Minibinder mutations against a WGR domain-containing protein

The binder covers a patch of β-strands and neighbouring loops on a WGR domain-containing protein from an Acidisphaera bacterium. All structures and changes in binding here come from computation, not measurement.

Target: MTSLSIKLEARSPAHRCHRAYEIAVSADLFGAWLVEMSYGRIGALVRTKARSFSTADAAAAEVKACMRKRASAPRRIGVAYRLKSAAQHGDWHWPDLDERLCAWFPRSGNAPSCHDFT

Starting 72-residue binder: DKRIEELYERFEEIFPSLPPRMRRRFIYRNAKRMSKEEREGMRKFIRENPEKLSPGMKEFLKAMDEVDKAEQ

In silico complex, binder last:
């Protein structure tokens, strides 16, 4: 029933890189966890993938794998992703999410507070 | 029944929290997972409680109609 949302951008005019990556987790109405990833150019996220998981722990593992791959971007493509926003709600709970995101994306800059947590 | 009310409450909690581009996939996936009886139960629930018809629920009911047609 609960959600997680993380939005990343990789911008470098020098590398002609304008990429966005978004990942979201939601419970469906029947208790499975849907992980959906969207990516492409900033403002045009046309590619999507979705996977369902029977447990929140399995969904979290998928999210962590996706985030680690984005964190490897400086080595792979020469451009770092920056954190644009992150939010988690309800029964979904990742207690060290902000610390983990800062470790993965250490040059995320001064992201505005976008966390409206309940 | 109590199950339909629970499905309604979960929908109204989850759907607005989704990014807009995920919303269409969410409603179709869940409409397909509902049984025919559950889809009809939701229609009845909204008919009996018209104040509970949100814009998201309106789209969900449309998706249920499309699933019913595809299953005929």
């Amino acid at each position: 029933m609960t959600s997680l949302s993380i939005k990343l951008e990789a911008r470098s005019p020098a590398h002609r890189c304008h990429r966005a990556y978004e990942i979201a987790v939601s419970a469906d109405l029947f208790g499975a966890w849907l992980v959906e990833m969207s990516y492409g150019r900033i403002g045009a996220l046309v590619r999507t993938k979705a996977r369902s998981f029977s447990t929140a722990d399995a969904a979290a593992a998928e999210v962590k794998a996706c985030m680690r791959k984005r964190a490897s971007a400086p080595r792979r493509i020469g451009v770092a992703y920056r954190l644009k926003s992150a939010a988690q709600h309800g029964d979904w709970h990742w207690p060290d999410l902000d610390e983990r995101l800062c470790a993965w994306f250490p040059r995320s800059g001064n992201a505005p507070s976008c966390h409206d947590f309940t | 029944d109590k199950r339909i009310e629970e499905l309604y409450e979960r929908f109204e909690e989850i759907f607005p929290s989704l990014p807009p581009r995920m919303r269409r996939r969410f409603i179709y996936r869940n409409a397909k997972r509902m049984s025919k009886e559950e889809r009809e139960g939701m229609r009845k629930f909204i008919r009996e409680n018209p104040e509970k018809l949100s814009p998201g629920m309106k789209e969900f009911l449309k998706a249920m109609d499309e699933v019913d047609k595809a299953e005929q």

Each mutant is made from the running best, initially the starting binder, and compared with it.

Arg21His + Asn30Thr, both in helix 2, gives a looser predicted hold on the target. It removes a positive charge and shortens a polar side chain, but neither design docks reliably, so contacts cannot explain the difference.

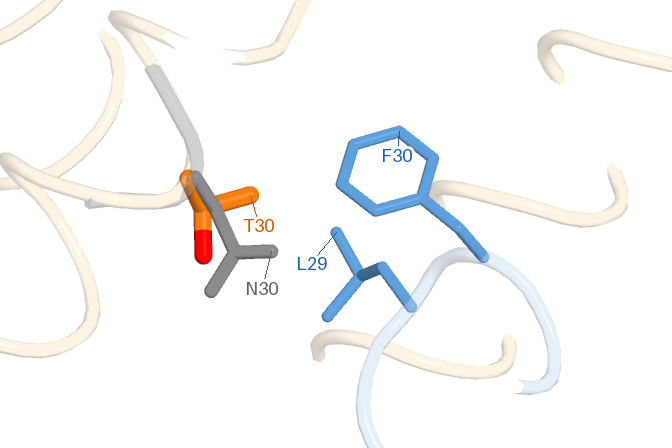
Asn30Thr near target Leu29 and Phe30, with the old binder laid onto the new pose (old side chain gray, new orange, target blue). Each close-up shows one of several predicted models, with close polar atoms joined by dashes; the text counts only contacts that most of the models share.

Ile14Val + Phe60Val yields a binder predicted to grip less firmly than the running best. Hydrophobic side chains shrink in helices 1 and 4, again with no dependable placement to interpret.

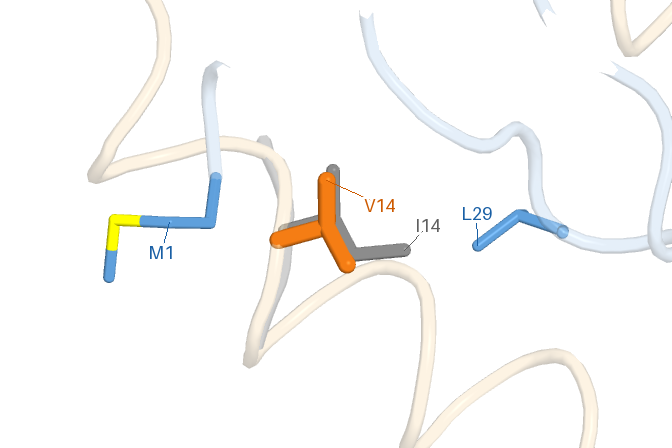
Ile14Val near target Met1 and Leu29, with the old binder laid onto the new pose.

For predicted binding, Arg10Asp + Pro19Gln is detrimental. It reverses a charge in helix 1 and replaces a rigid proline in the following loop. The docking stays uncertain and the cause unknown.

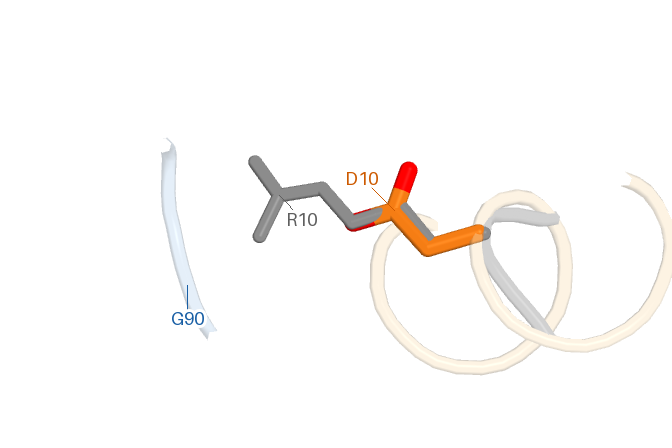
Arg10Asp near target Gly90, with the old binder laid onto the new pose.

Phe15His + Arg29His is predicted to bind far better than the running best, and replaces it. The binder now has a defined position. His29, in helix 2, hydrogen-bonds to the target's Asp28 and rests against both Asp28 and Leu34, a setting that plausibly suits a compact polar ring. His15, in helix 1, makes no lasting target contact, though an indirect contribution remains possible.

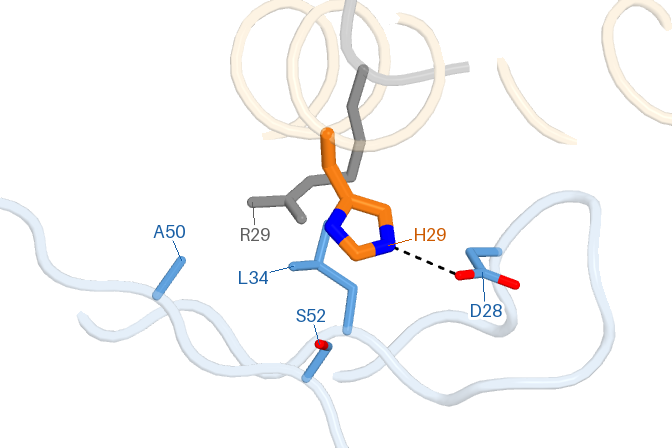
Arg29His with target Asp28, Leu34, Ala50 and Ser52.

Met22Ile + Phe26Val loosens the predicted hold greatly. In helix 2, Met22 lies across the target's Ala24, Val25, Ser26, Leu34 and Glu36, whereas Ile22 keeps only Ala24 and Glu36. Val26 meets target Leu34 instead of the Leu29 that Phe26 touches. These short, branched side chains probably cover the surface less well.

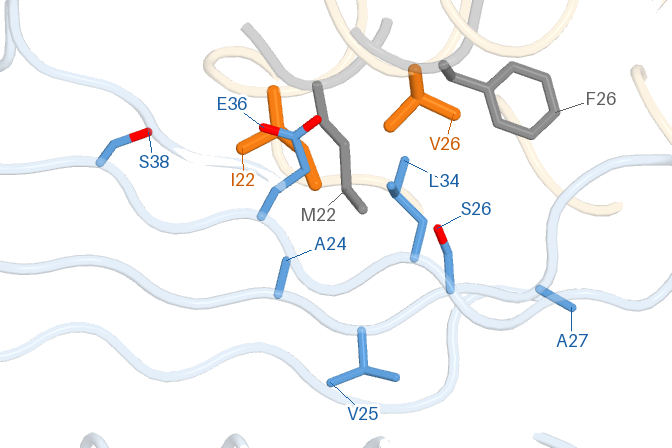
Met22Ile + Phe26Val with target Ala24, Val25, Ser26, Leu34 and Glu36.

Leu7Met + Phe26Leu yields a binder expected to grip much less firmly. In helix 1, Met7 keeps the contact with target Phe30 and adds Leu29. Leu26, like valine, trades target Leu29 for Leu34, and the binder's Arg10 loses its hydrogen bond to the backbone of target Asp28. Reaching Leu29 from position 26 may require the aromatic ring.

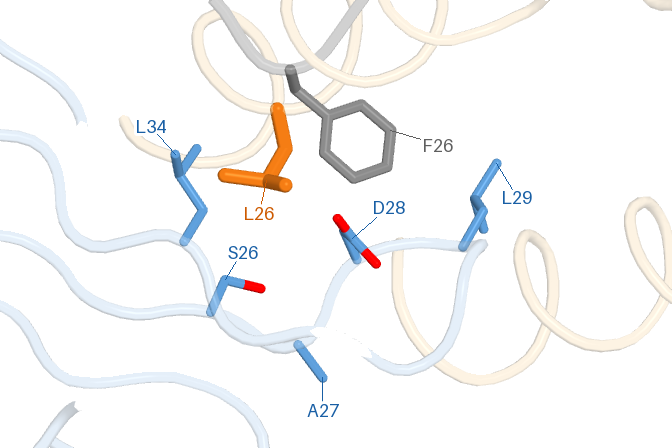
Phe26Leu with target Asp28, Leu29 and Leu34.

Pro19Asn + Arg33Lys is beneficial for predicted binding and becomes the running best. Lys33, in helix 2, preserves arginine's salt bridge to target Asp28 and its contact with Phe30. Loop position 19 goes from grazing target Thr2 to grazing Ser5 and Ala24. Nearby, the binder's Ile14, Ser17 and Leu18 take up contacts with target Ala27, Ser3 and Ser26, while those with Met1 and Thr2 lapse. The gain might come from this resettling, but neither mutation is isolated.

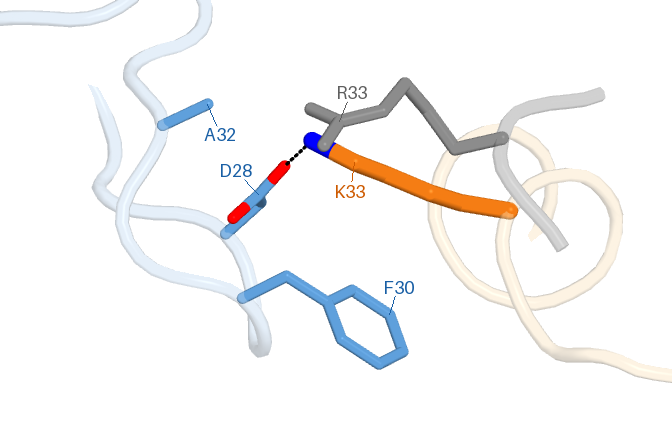
Arg33Lys with target Asp28, Phe30 and Ala32.

Against the running best, Ser17Thr + His29Arg has far worse computed binding. Thr17, in helix 1, keeps the hydrogen bond to target Ser3 and also touches His89. Arg29 stays against target Leu34, forms a salt bridge with Asp28 and hydrogen-bonds to Ser52, but lacks histidine's packing on Asp28. Together with the earlier swap here, this suggests that fit outweighs charge, although Thr17 may share responsibility.

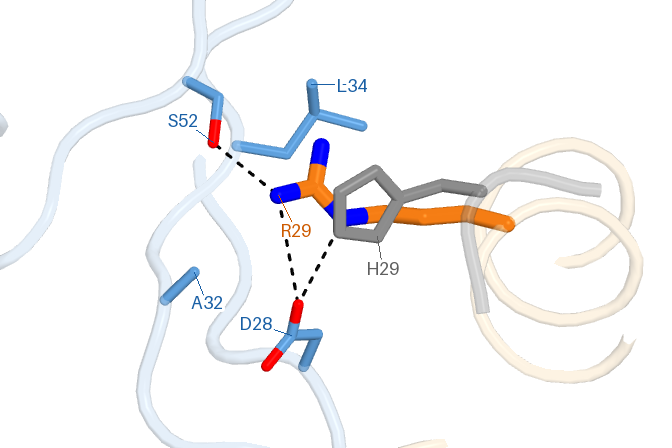
His29Arg with target Asp28, Leu34 and Ser52.

Arg23Gln + Arg25Thr tightens the predicted hold, and both helix 2 mutations are carried forward. Position 23 has no persistent target contact either way. Arg25 forms a salt bridge with target Glu36 and reaches Thr48 and Ala50; Thr25 instead hydrogen-bonds to Glu36 and sits against it and Leu34. Threonine's hydroxyl and methyl groups may suit this adjoining acidic and hydrophobic pair. The binder's Ser17 and Leu18 also return to target Met1 and Thr2.

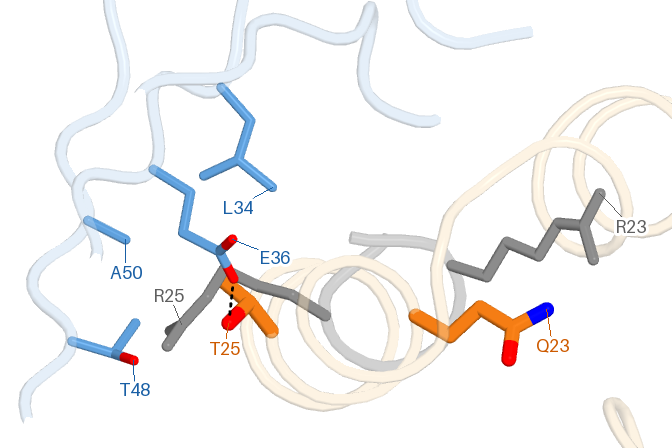
Arg23Gln + Arg25Thr with target Leu34, Glu36, Thr48 and Ala50.

Leu18Tyr + Asn30Gly yields a much weaker predicted grip. Leu18, in the loop, rests on target Thr2, a contact the bulkier tyrosine does not maintain, and the binder's Ser17 lets go of target Met1. Asn30 lies against target Leu29 and hydrogen-bonds to its backbone, while glycine merely brushes Leu29 and Phe30. Glycine may also destabilise helix 2.

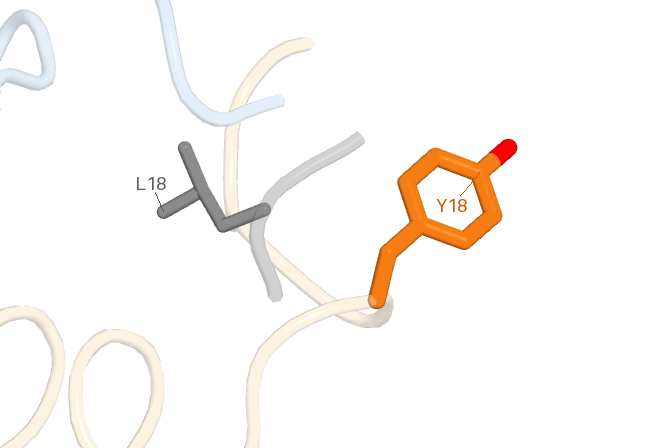
Leu18Tyr, with the old binder laid onto the new pose and no target residue close enough to draw.

In the prediction, Arg21Tyr + Phe26Ala is detrimental to binding. Arg21 forms salt bridges with the target's Glu22 and Glu36 and a hydrogen bond with Ser38; uncharged tyrosine gives these up and leans on Val46. Ala26 leaves target Asp28 and Leu29 and only skims Leu34 and Glu36. Lost charge pairing and lost bulk could both contribute.

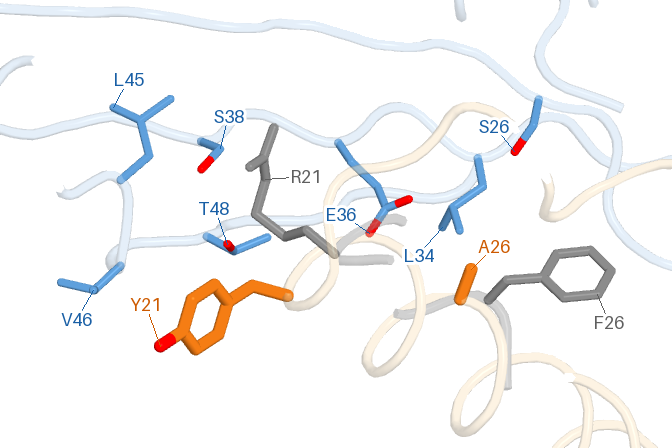
Arg21Tyr + Phe26Ala with target Leu34, Glu36, Ser38 and Val46.

Leu18Arg + Thr25Arg is predicted to bind far worse than the running best. Arg18, like tyrosine, loses target Thr2. Arg25 abandons threonine's contacts with target Leu34 and Glu36 for a hydrogen bond to Thr48, without recovering its earlier salt bridge. A long side chain here seems to overshoot Leu34.

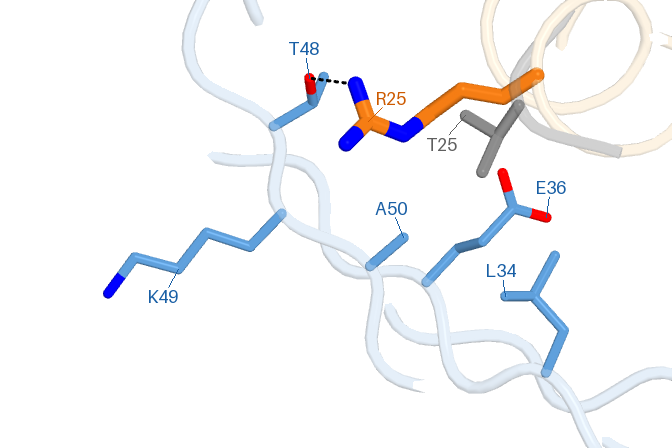
Thr25Arg with target Leu34, Glu36 and Thr48.

Leu7Phe + Asn30Arg makes the modelled hold much looser. Leu7 and Asn30 contact the target's loop at Phe30 and Leu29 respectively, and with both enlarged the binder no longer docks reliably. Crowding is possible, but there are no trustworthy new contacts to show it.

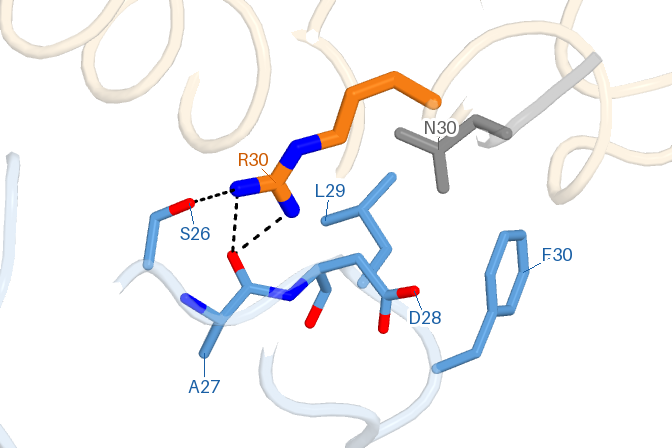
Asn30Arg with target Asp28, Leu29 and Phe30.

Phe11Pro + Arg21Lys yields a binder predicted to grip far less firmly, and its placement becomes uncertain. Phe11 rests on target Leu29; proline removes that ring and is likely to distort helix 1. Lysine keeps the charge that Arg21 offers the target's glutamates, but its own effect cannot be separated from proline's.

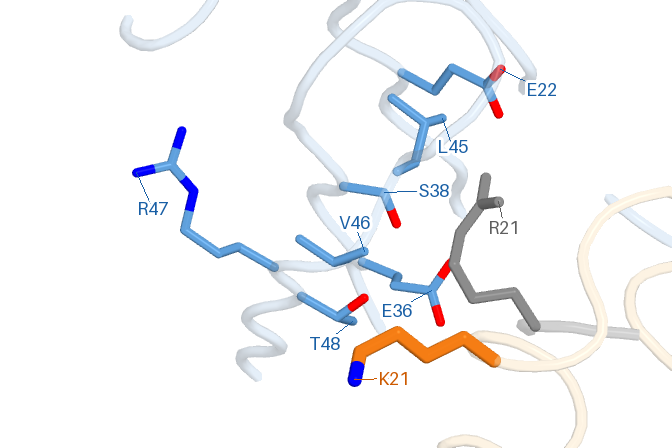
Arg21Lys with target Glu22, Glu36 and Ser38, with the mutant laid onto the earlier design's pose.

Arg3Met + Phe60Trp is detrimental to computed binding. Arg3, in helix 1, only grazes target Phe30, and methionine makes no stable contact. Trp60 touches target Leu29 as phenylalanine does. The binder's Asn30 gains target Phe30 while its Leu18 loses Thr2, small shifts that do not clearly explain the result.

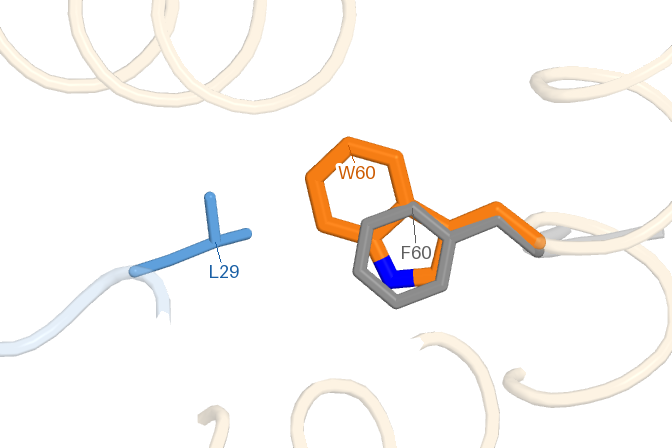
Phe60Trp with target Leu29.

Compared with the running best, Arg21Leu + Met22Phe has worse predicted binding. Leu21 touches target Leu45 but cannot pair with Glu22 and Glu36. Phe22 keeps target Ala24 and Glu36 and spreads to Glu22, Met37, Ser38 and Thr48, leaving Val25, Ser26 and Leu34. The binder's Thr25 also loses target Leu34. The new packing apparently fails to repay these losses.

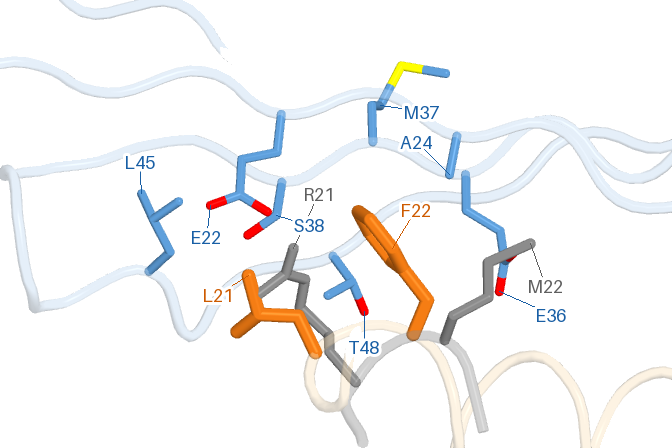
Arg21Leu + Met22Phe with target Glu22, Glu36, Ser38 and Leu45.

The best design overall carries Phe15His + Pro19Asn + Arg23Gln + Arg25Thr + Arg29His + Arg33Lys. It is predicted to bind far better than the starting binder, with a confidently modelled interface.

Final binder: DKRIEELYERFEEIHPSLNPRMQRTFIYHNAKKMSKEEREGMRKFIRENPEKLSPGMKEFLKAMDEVDKAEQ

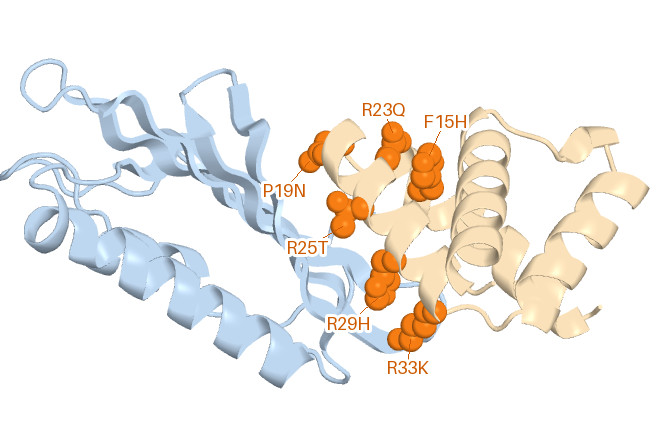
The final complex, with the target pale blue, the binder pale orange and side chains that differ from the start as orange spheres.

Since every mutant combines two mutations, preferences at single positions are inferences. The predictions favor an interface carried by helix 2. Along the target's strands, that means arginine at binder position 21 for Glu22 and Glu36, flexible methionine at 22 across Ala24 to Ser26 and Leu34, and small, polar threonine at 25 for Leu34 and Glu36. Target Asp28 is best served by histidine at 29 and a positive side chain at 33, with the binder's Arg10 bonding to its backbone.

The target's hydrophobic Leu29 and Phe30 are covered by the binder's Leu7, Phe11, Phe26, Met34 and Phe60, while Asn30 hydrogen-bonds to the loop's backbone. The binder's Ser17 and Leu18 meet the target's N-terminus. The predictions argue against shrinking Phe26, replacing Met22 with a branched or aromatic residue, removing the charge at 21, using arginine at 25 or 29, enlarging Leu18, or putting proline or glycine into the contacting helices.